Interviewer: The target is a DUF2203 domain-containing protein from a Gammaproteobacteria bacterium: MNTRSEPLNHTVIHIGAESRYFTLAEAQALLPVLRKISRESQRLLAPVQDDLSHAIPGSREHAVLQQEYARLVQAWKQKMERLGVETRSLWNVDLHTGDGCLCWRFPEHSILYWHAADEDCSNRRPLQQVIEEHDPDWVGI

The starting binder is a nanobody: QVQLVESGGGLVQPGRSLRLSCAASGYTRGFGYMAWYRQAPGKQRELVASITLLGRIKYADSVKGRFTISRDNGKNTVYLQMNSLKPEDTAVYYCNVNRGSYWGQGTQVTVSS

Folding the sequences together gives this model.
Amino acid sequence: MNTRSEPLNHTVIHIGAESRYFTLAEAQALLPVLRKISRESQRLLAPVQDDLSHAIPGSREHAVLQQEYARLVQAWKQKMERLGVETRSLWNVDLHTGDGCLCWRFPEHSILYWHAADEDCSNRRPLQQVIEEHDPDWVGI
Amino acid sequence: QVQLVESGGGLVQPGRSLRLSCAASGYTRGFGYMAWYRQAPGKQRELVASITLLGRIKYADSVKGRFTISRDNGKNTVYLQMNSLKPEDTAVYYCNVNRGSYWGQGTQVTVSS
Repeated sequence: MNTRSEPLNHTVIHIGAESRYFTLAEAQALLPVLRKISRESQRLLAPVQDDLSHAIPGSREHAVLQQEYARLVQAWKQKMERLGVETRSLWNVDLHTGDGCLCWRFPEHSILYWHAADEDCSNRRPLQQVIEEHDPDWVGI
Repeated sequence: QVQLVESGGGLVQPGRSLRLSCAASGYTRGFGYMAWYRQAPGKQRELVASITLLGRIKYADSVKGRFTISRDNGKNTVYLQMNSLKPEDTAVYYCNVNRGSYWGQGTQVTVSS
């Protein structure tokens, strides 16, 4: 019997978990994984994006490239979703806190933003300001 | 779409009690903060009580000891038990979810002889 296989205090991230609320510490612990996956996806997307910029719109080549681009974006989104985070657009990741979302945008090196539950990353606010205003549950635990 | 359904308001005599309920439903990124605000005629909307998912509670000074906020996380419902009501408690009471993101339509509470 191995009790060490049990999750430790929200700092351990389980692949395939359903709806998750993150503390700030849990989100920061996940960040190296988010960055690694996103770097690899960007490496795959970059040549497709370049080829698309040179392909004639409406051509067969352009259509094939668009489909490959969409496949790679979807693959990235699926990997993010398996980690329990939400994505609504490429490179933008929401980590739910219960009262809103911590917001990370690849290739940022830290989680420094939050947005309200009815907003998205385009309306994100500096995290320190939010902490001061809300004194939230998900910080310091 | 988030829906907030408030109930329990009404007209009561001073010293009596009312219990407000607000059931939250629909997709959202959680119901981690639930609160009651109130607005009397000619006044600014003010916080009455709030409760977080982990159970941390705040009250306005004017209602401490008389009002009790609670939540049922299985039903995504927040309650406000209002005892020893005073005429000064007369206001429209609003349910708030997630720090201003979602508001109910309000329920009138009137305390008068």

What does the site look like?

Designer: It is mostly loops and strands, rich in acidic side chains. The binder's CDR1 sits by target E86, D94 and G98, its CDR2 by Y21, D135 and D137, and its CDR3 by D99, H134, A117 and D118. Numbering is sequential along each chain, with no antibody scheme. All structures and binding effects here are computed predictions, not laboratory measurements.

Interviewer: Each trial mutates the incumbent, the best binder so far. Would you keep T28S, in CDR1, or drop it?

Designer: Either way; predicted binding hardly shifts, so the incumbent stays. Neither threonine nor serine holds a steady contact there. The pose moves, and binder R29 trades a hydrogen bond to target E119 for one to Y21.

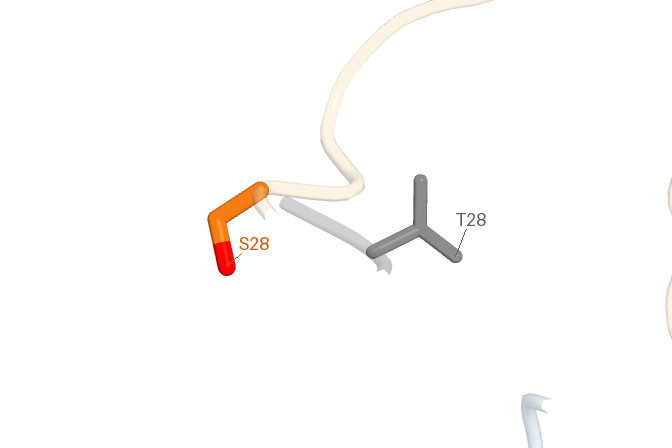
T28S with the old binder laid onto the new pose, old side chain gray and new orange; target residues, blue in close-ups, are too distant to appear. In every panel, a dashed line is a polar contact in that particular model; only those that persist from model to model count as bonds in the text.

Interviewer: Is L53I, in CDR2, deleterious to binding?

Designer: Yes, severely so in the prediction, and it is dropped. Leucine packs against target Y21, while the isoleucine variant has no reliable pose. Isoleucine branches closer to the backbone, so this spot may depend on shape as well as hydrophobicity.

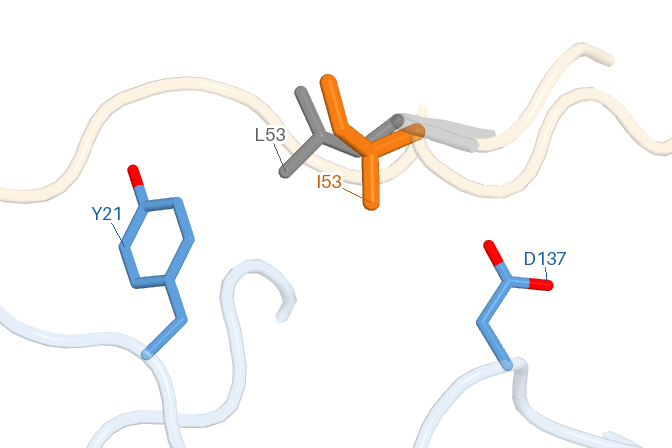
L53I laid onto the earlier pose, beside target Y21 and D137.

Interviewer: Say whether Y27H/G32Y/R99W raises binding.

Designer: It doesn't; it sharply lowers predicted binding and is discarded. Binder Y27 only grazes target E86 and R88, but G32 makes a backbone hydrogen bond with target G98, and R99 a salt bridge with target D99. The variant cannot be placed with confidence. Added bulk or lost charge could be responsible, but no single mutation can be blamed.

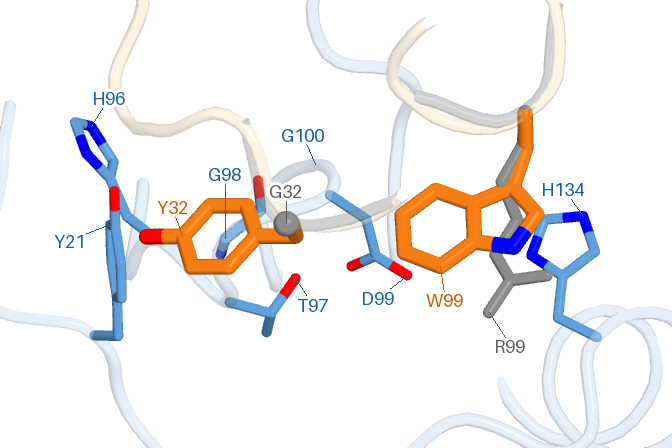
R99W and G32Y laid onto the earlier pose, near target G98, D99 and H134.

Interviewer: Would S101L, in CDR3, be a gain or a loss?

Designer: A large predicted loss, so serine stays. It packs against target D118 and hydrogen-bonds to it, whereas leucine yields no dependable pose. A bulkier, nonpolar side chain probably suits that carboxylate poorly.

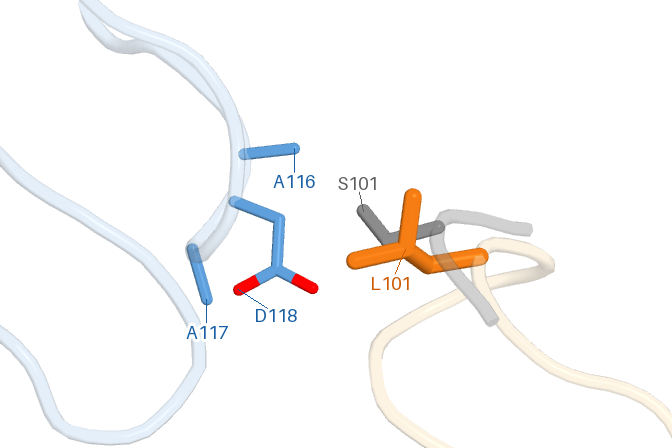
S101L beside target A116, A117 and D118.

Interviewer: Would you keep or drop R56Y, in CDR2?

Designer: Drop it; predicted binding suffers badly. Arginine forms a salt bridge with target D135 and hydrogen-bonds to its backbone. Tyrosine cannot supply that charge, which may be why no convincing complex emerges.

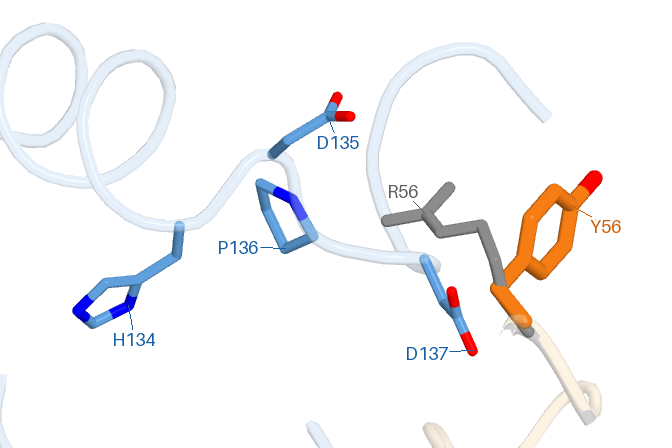
R56Y laid onto the earlier pose, near target D135, P136 and D137.

Interviewer: Is L54R, in the same loop, deleterious?

Designer: No; it is predicted to be strongly advantageous, and becomes the incumbent. Leucine packs on target D137 and hydrogen-bonds to it through the backbone. Arginine keeps that, adds a salt bridge to D137 and reaches target I141. Giving the aspartate a charged partner is the likely benefit. Elsewhere, binder R99 gains a hydrogen bond to target H134.

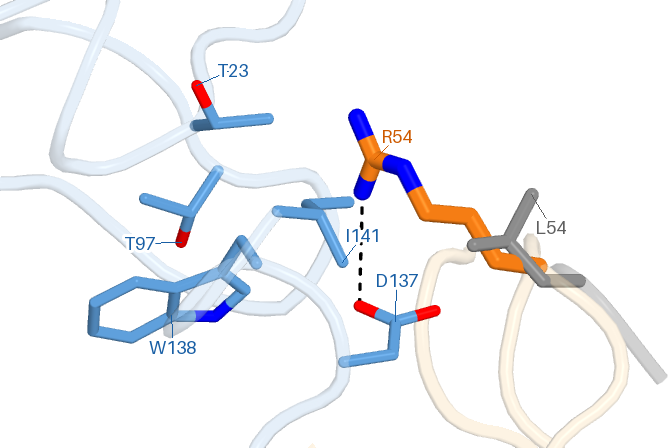
L54R beside target D137, W138 and I141.

Interviewer: Say whether R99H, in CDR3, raises binding.

Designer: It does in the prediction, and joins the incumbent. Arginine has a salt bridge to target D99, and both packs on and hydrogen-bonds to H134. Histidine hydrogen-bonds to D99 and packs against both residues, while binder K58 comes to rest on target D135. A compact polar ring may fit here well enough to outweigh the lost salt bridge.

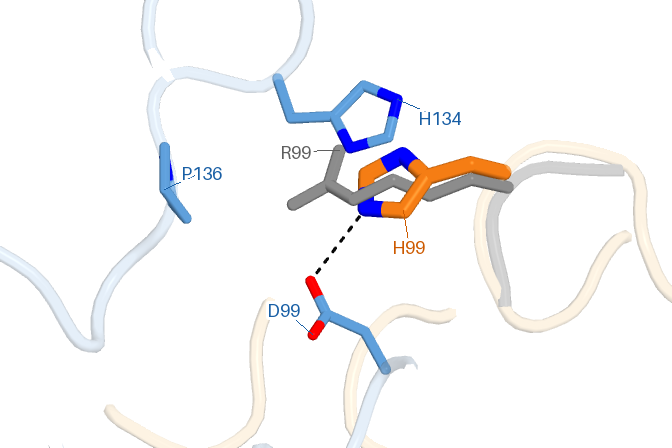
R99H among target D99, H134 and P136.

Interviewer: Would F31W/Y33Q/N98K be a gain or a loss?

Designer: A heavy predicted loss, and it is set aside. In CDR1, F31 bonds backbone to backbone with target G98, and Y33 brushes target D99. In CDR3, N98 packs on target D99 and A117. The variant has no trustworthy pose, so the cause is unresolved, though adding a lysine near an acid is evidently not enough.

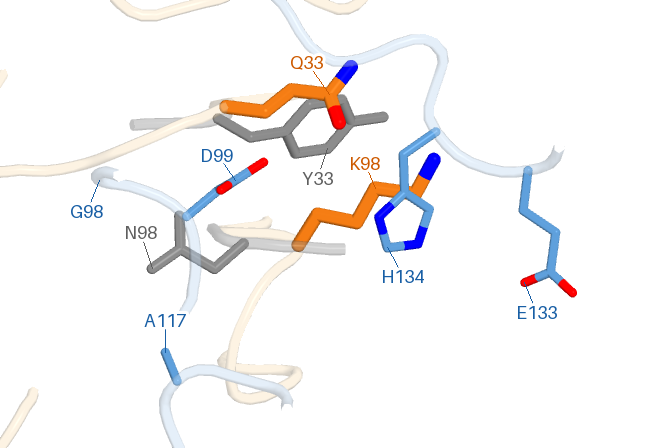
N98K and Y33Q laid onto the earlier pose, near target G98, D99 and A117.

Interviewer: Would you keep or drop R54G?

Designer: Drop it; predicted binding falls steeply. Glycine retains the backbone hydrogen bond to target D137 but loses the salt bridge and the packing on D137 and I141. Binder K58 also leaves target D135. The side chain appears to provide much of this position's value.

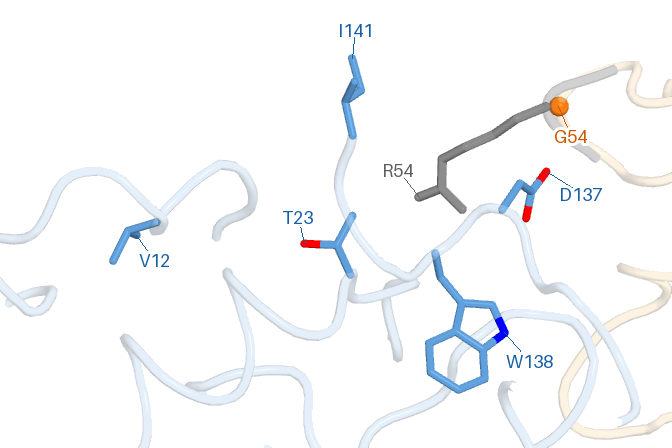
R54G near target D137, W138 and I141.

Interviewer: Is Y27I, in CDR1, deleterious?

Designer: No, it is predicted to be about neutral, and the incumbent stands. Tyrosine only skims target E86 and R88, and isoleucine makes no lasting contact, so there seems little to lose.

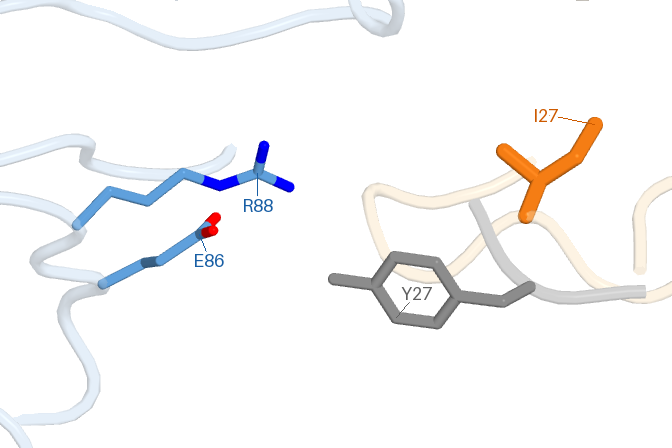
Y27I near target E86 and R88.

Interviewer: Say whether R54Y raises binding.

Designer: It doesn't; it lowers predicted binding, so arginine stays. Tyrosine packs broadly, on target I13, D137, W138 and I141, but gives up the salt bridge and backbone hydrogen bond to D137. Binder R56 loses its bond to the backbone of target P136, and K58 its contact with D135. Extra packing apparently cannot repay those losses.

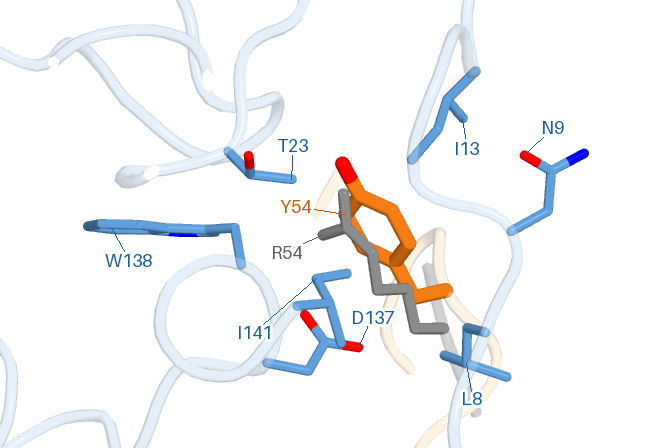
R54Y among target I13, D137, W138 and I141.

Interviewer: Would Y27I/F31Y/G100N be a gain or a loss?

Designer: A predicted gain, and all three enter the incumbent. Binder Y31 keeps phenylalanine's backbone bond to target G98, I27 loses tyrosine's faint contacts, and CDR3 position 100 has no steady partner before or after. The contacts don't explain the improvement. Y27I alone is neutral, which points to the other mutations or to the combination.

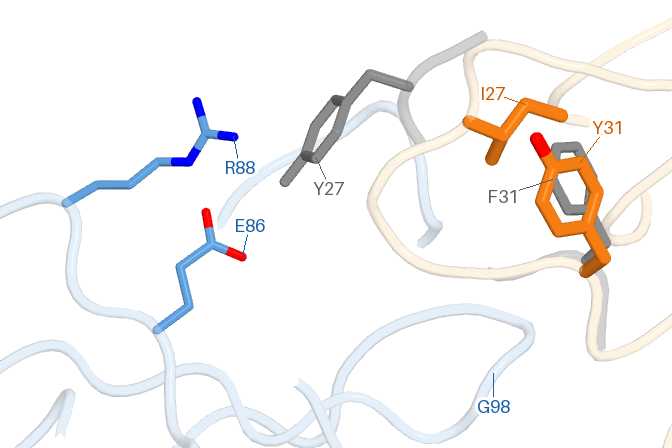
F31Y and Y27I with target G98, E86 and R88.

Interviewer: Would you keep or drop G32S/Y33F/N98V?

Designer: Drop it; predicted binding suffers greatly, with no credible pose. Serine adds a side chain where binder G32 bonds to the backbone of target G98. Phenylalanine removes a hydroxyl near target D99, and valine replaces the polar N98 lying against D99 and A117. Any of these could matter.

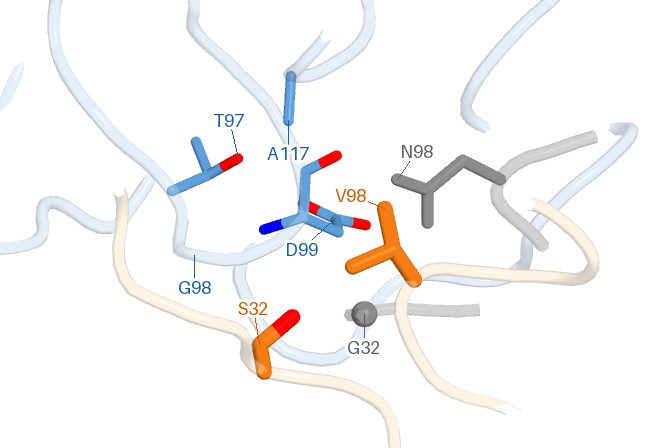
G32S and N98V near target G98, D99 and A117.

Interviewer: Is G30D, in CDR1, deleterious?

Designer: Yes, it is predicted to be, and glycine stays. Glycine only lightly meets target Y21 and G98, whereas aspartate hydrogen-bonds to H96 and packs on H96 and G98. But neighboring binder R29, while gaining a backbone bond to Y21, loses its salt bridges to target E86 and D94. The new acid may disturb that arginine at a cost greater than its own contacts are worth.

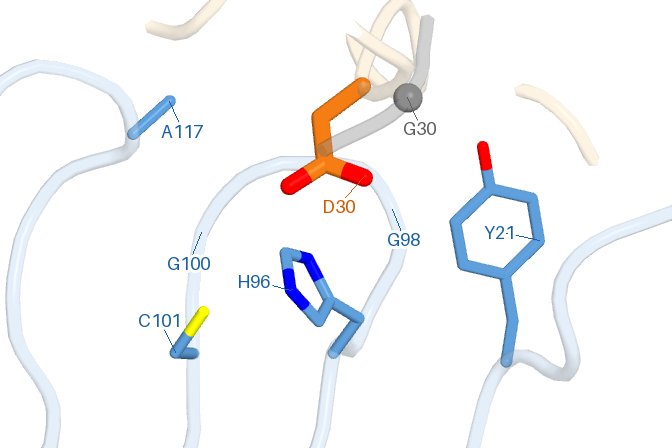
G30D near target Y21, H96 and G98.

Interviewer: Say whether L53I/R54I/H99R raises binding.

Designer: It doesn't; predicted binding drops sharply, no pose is well supported, and the incumbent stays. The mutations alter the leucine against target Y21, remove the charge facing D137 and undo the histidine between D99 and H134. L53I alone upsets the pose of the starting binder, so it might suffice here, but the shares can't be separated.

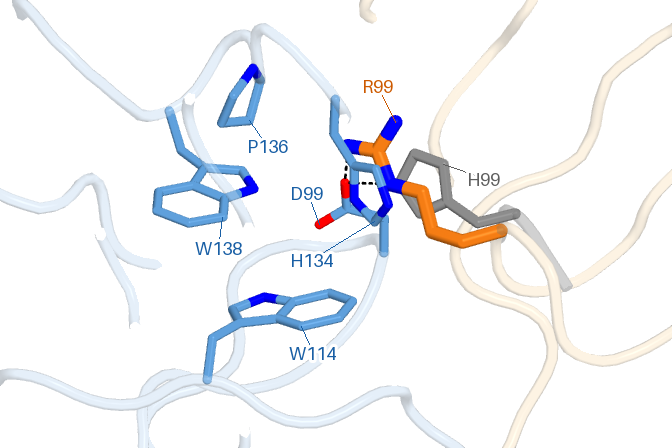
H99R near target D99, H134 and P136.

Interviewer: Would R29N/S101I/Y102F be a gain or a loss?

Designer: A large predicted loss, so it is dropped. Binder R29 forms salt bridges with target E86 and D94, packs on H96, C101 and A117, and bonds to the backbone of A117 and E119. Asparagine keeps only the A117 contacts. In CDR3, I101 packs on target A116 and D118 without serine's hydrogen bond, and F102 rests on A117 where tyrosine meets D118. Binder N98 also loses A117. The missing polar contacts are a plausible cause, though no mutation is isolated.

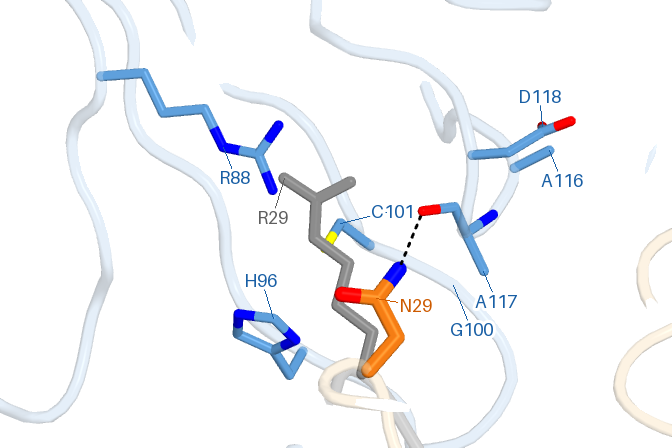
R29N near target H96, C101 and A117.

Interviewer: Would you keep or drop T28R?

Designer: Either way; predicted binding is essentially unchanged, and the incumbent keeps threonine, which just brushes target H96. Arginine gains a salt bridge to target E86 but also sits near the positive R88, so attraction and repulsion may cancel.

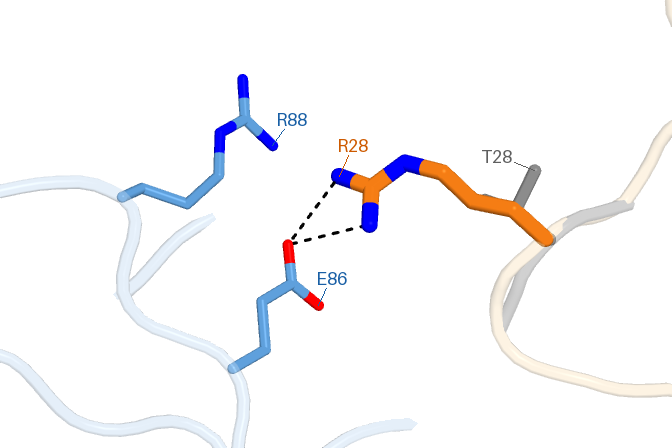
T28R beside target E86 and R88.

Interviewer: Is N98R deleterious?

Designer: Yes, strongly so in the prediction, and asparagine stays. Arginine keeps the packing on target A117 but loses D99, and the pose shifts. Binder Y33 gains a backbone bond to D99, and R29 a hydrogen bond to target H96. However, R29 loses its D94 salt bridge, its C101 packing and its bond to A117. The longer side chain may push the binder out of register.

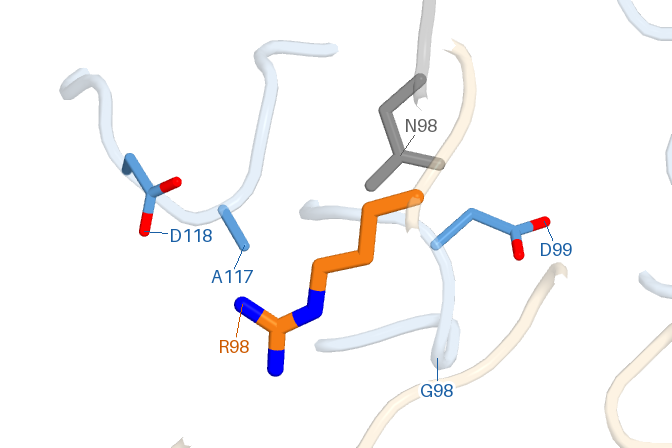
N98R near target D99, A117 and D118.

Interviewer: Which design comes out best overall?

Designer: The one carrying Y27I/F31Y/L54R/R99H/G100N. It has a confidently modelled interface and far better predicted binding than the start. Its sequence is: QVQLVESGGGLVQPGRSLRLSCAASGITRGYGYMAWYRQAPGKQRELVASITLRGRIKYADSVKGRFTISRDNGKNTVYLQMNSLKPEDTAVYYCNVNHNSYWGQGTQVTVSS

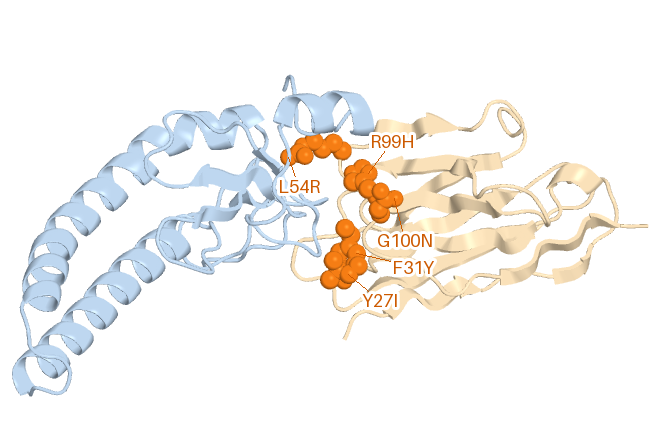
The final complex, target pale blue and binder pale orange, with side chains that differ from the start as orange spheres.

Interviewer: What does this target want from a binder?

Designer: The predictions favor positive charge at particular acids: binder R54 at target D137, R56 and K58 at D135, and R29 at E86 and D94. The evidence is clearest at 54, where arginine beats leucine, glycine and tyrosine. In CDR3 they favor compact polar side chains, with N98 against target D99 and A117, H99 between D99 and H134, and S101 at D118. They also favor leucine at 53 against target Y21, and retain the backbone bonds from binder 31 and 32 to target G98, although G32 is never changed alone.

Binder positions 27 and 28 look tolerant, and Y31 and N100 come with an unexplained gain. The changes to avoid are isoleucine at 53, a bulky hydrophobe at 101, an acid beside R29, and removal of the CDR2 arginines. Positive charge is not favored everywhere on this acidic site: arginine is predicted to add nothing at 28, to trail histidine at 99 and to do serious harm at 98.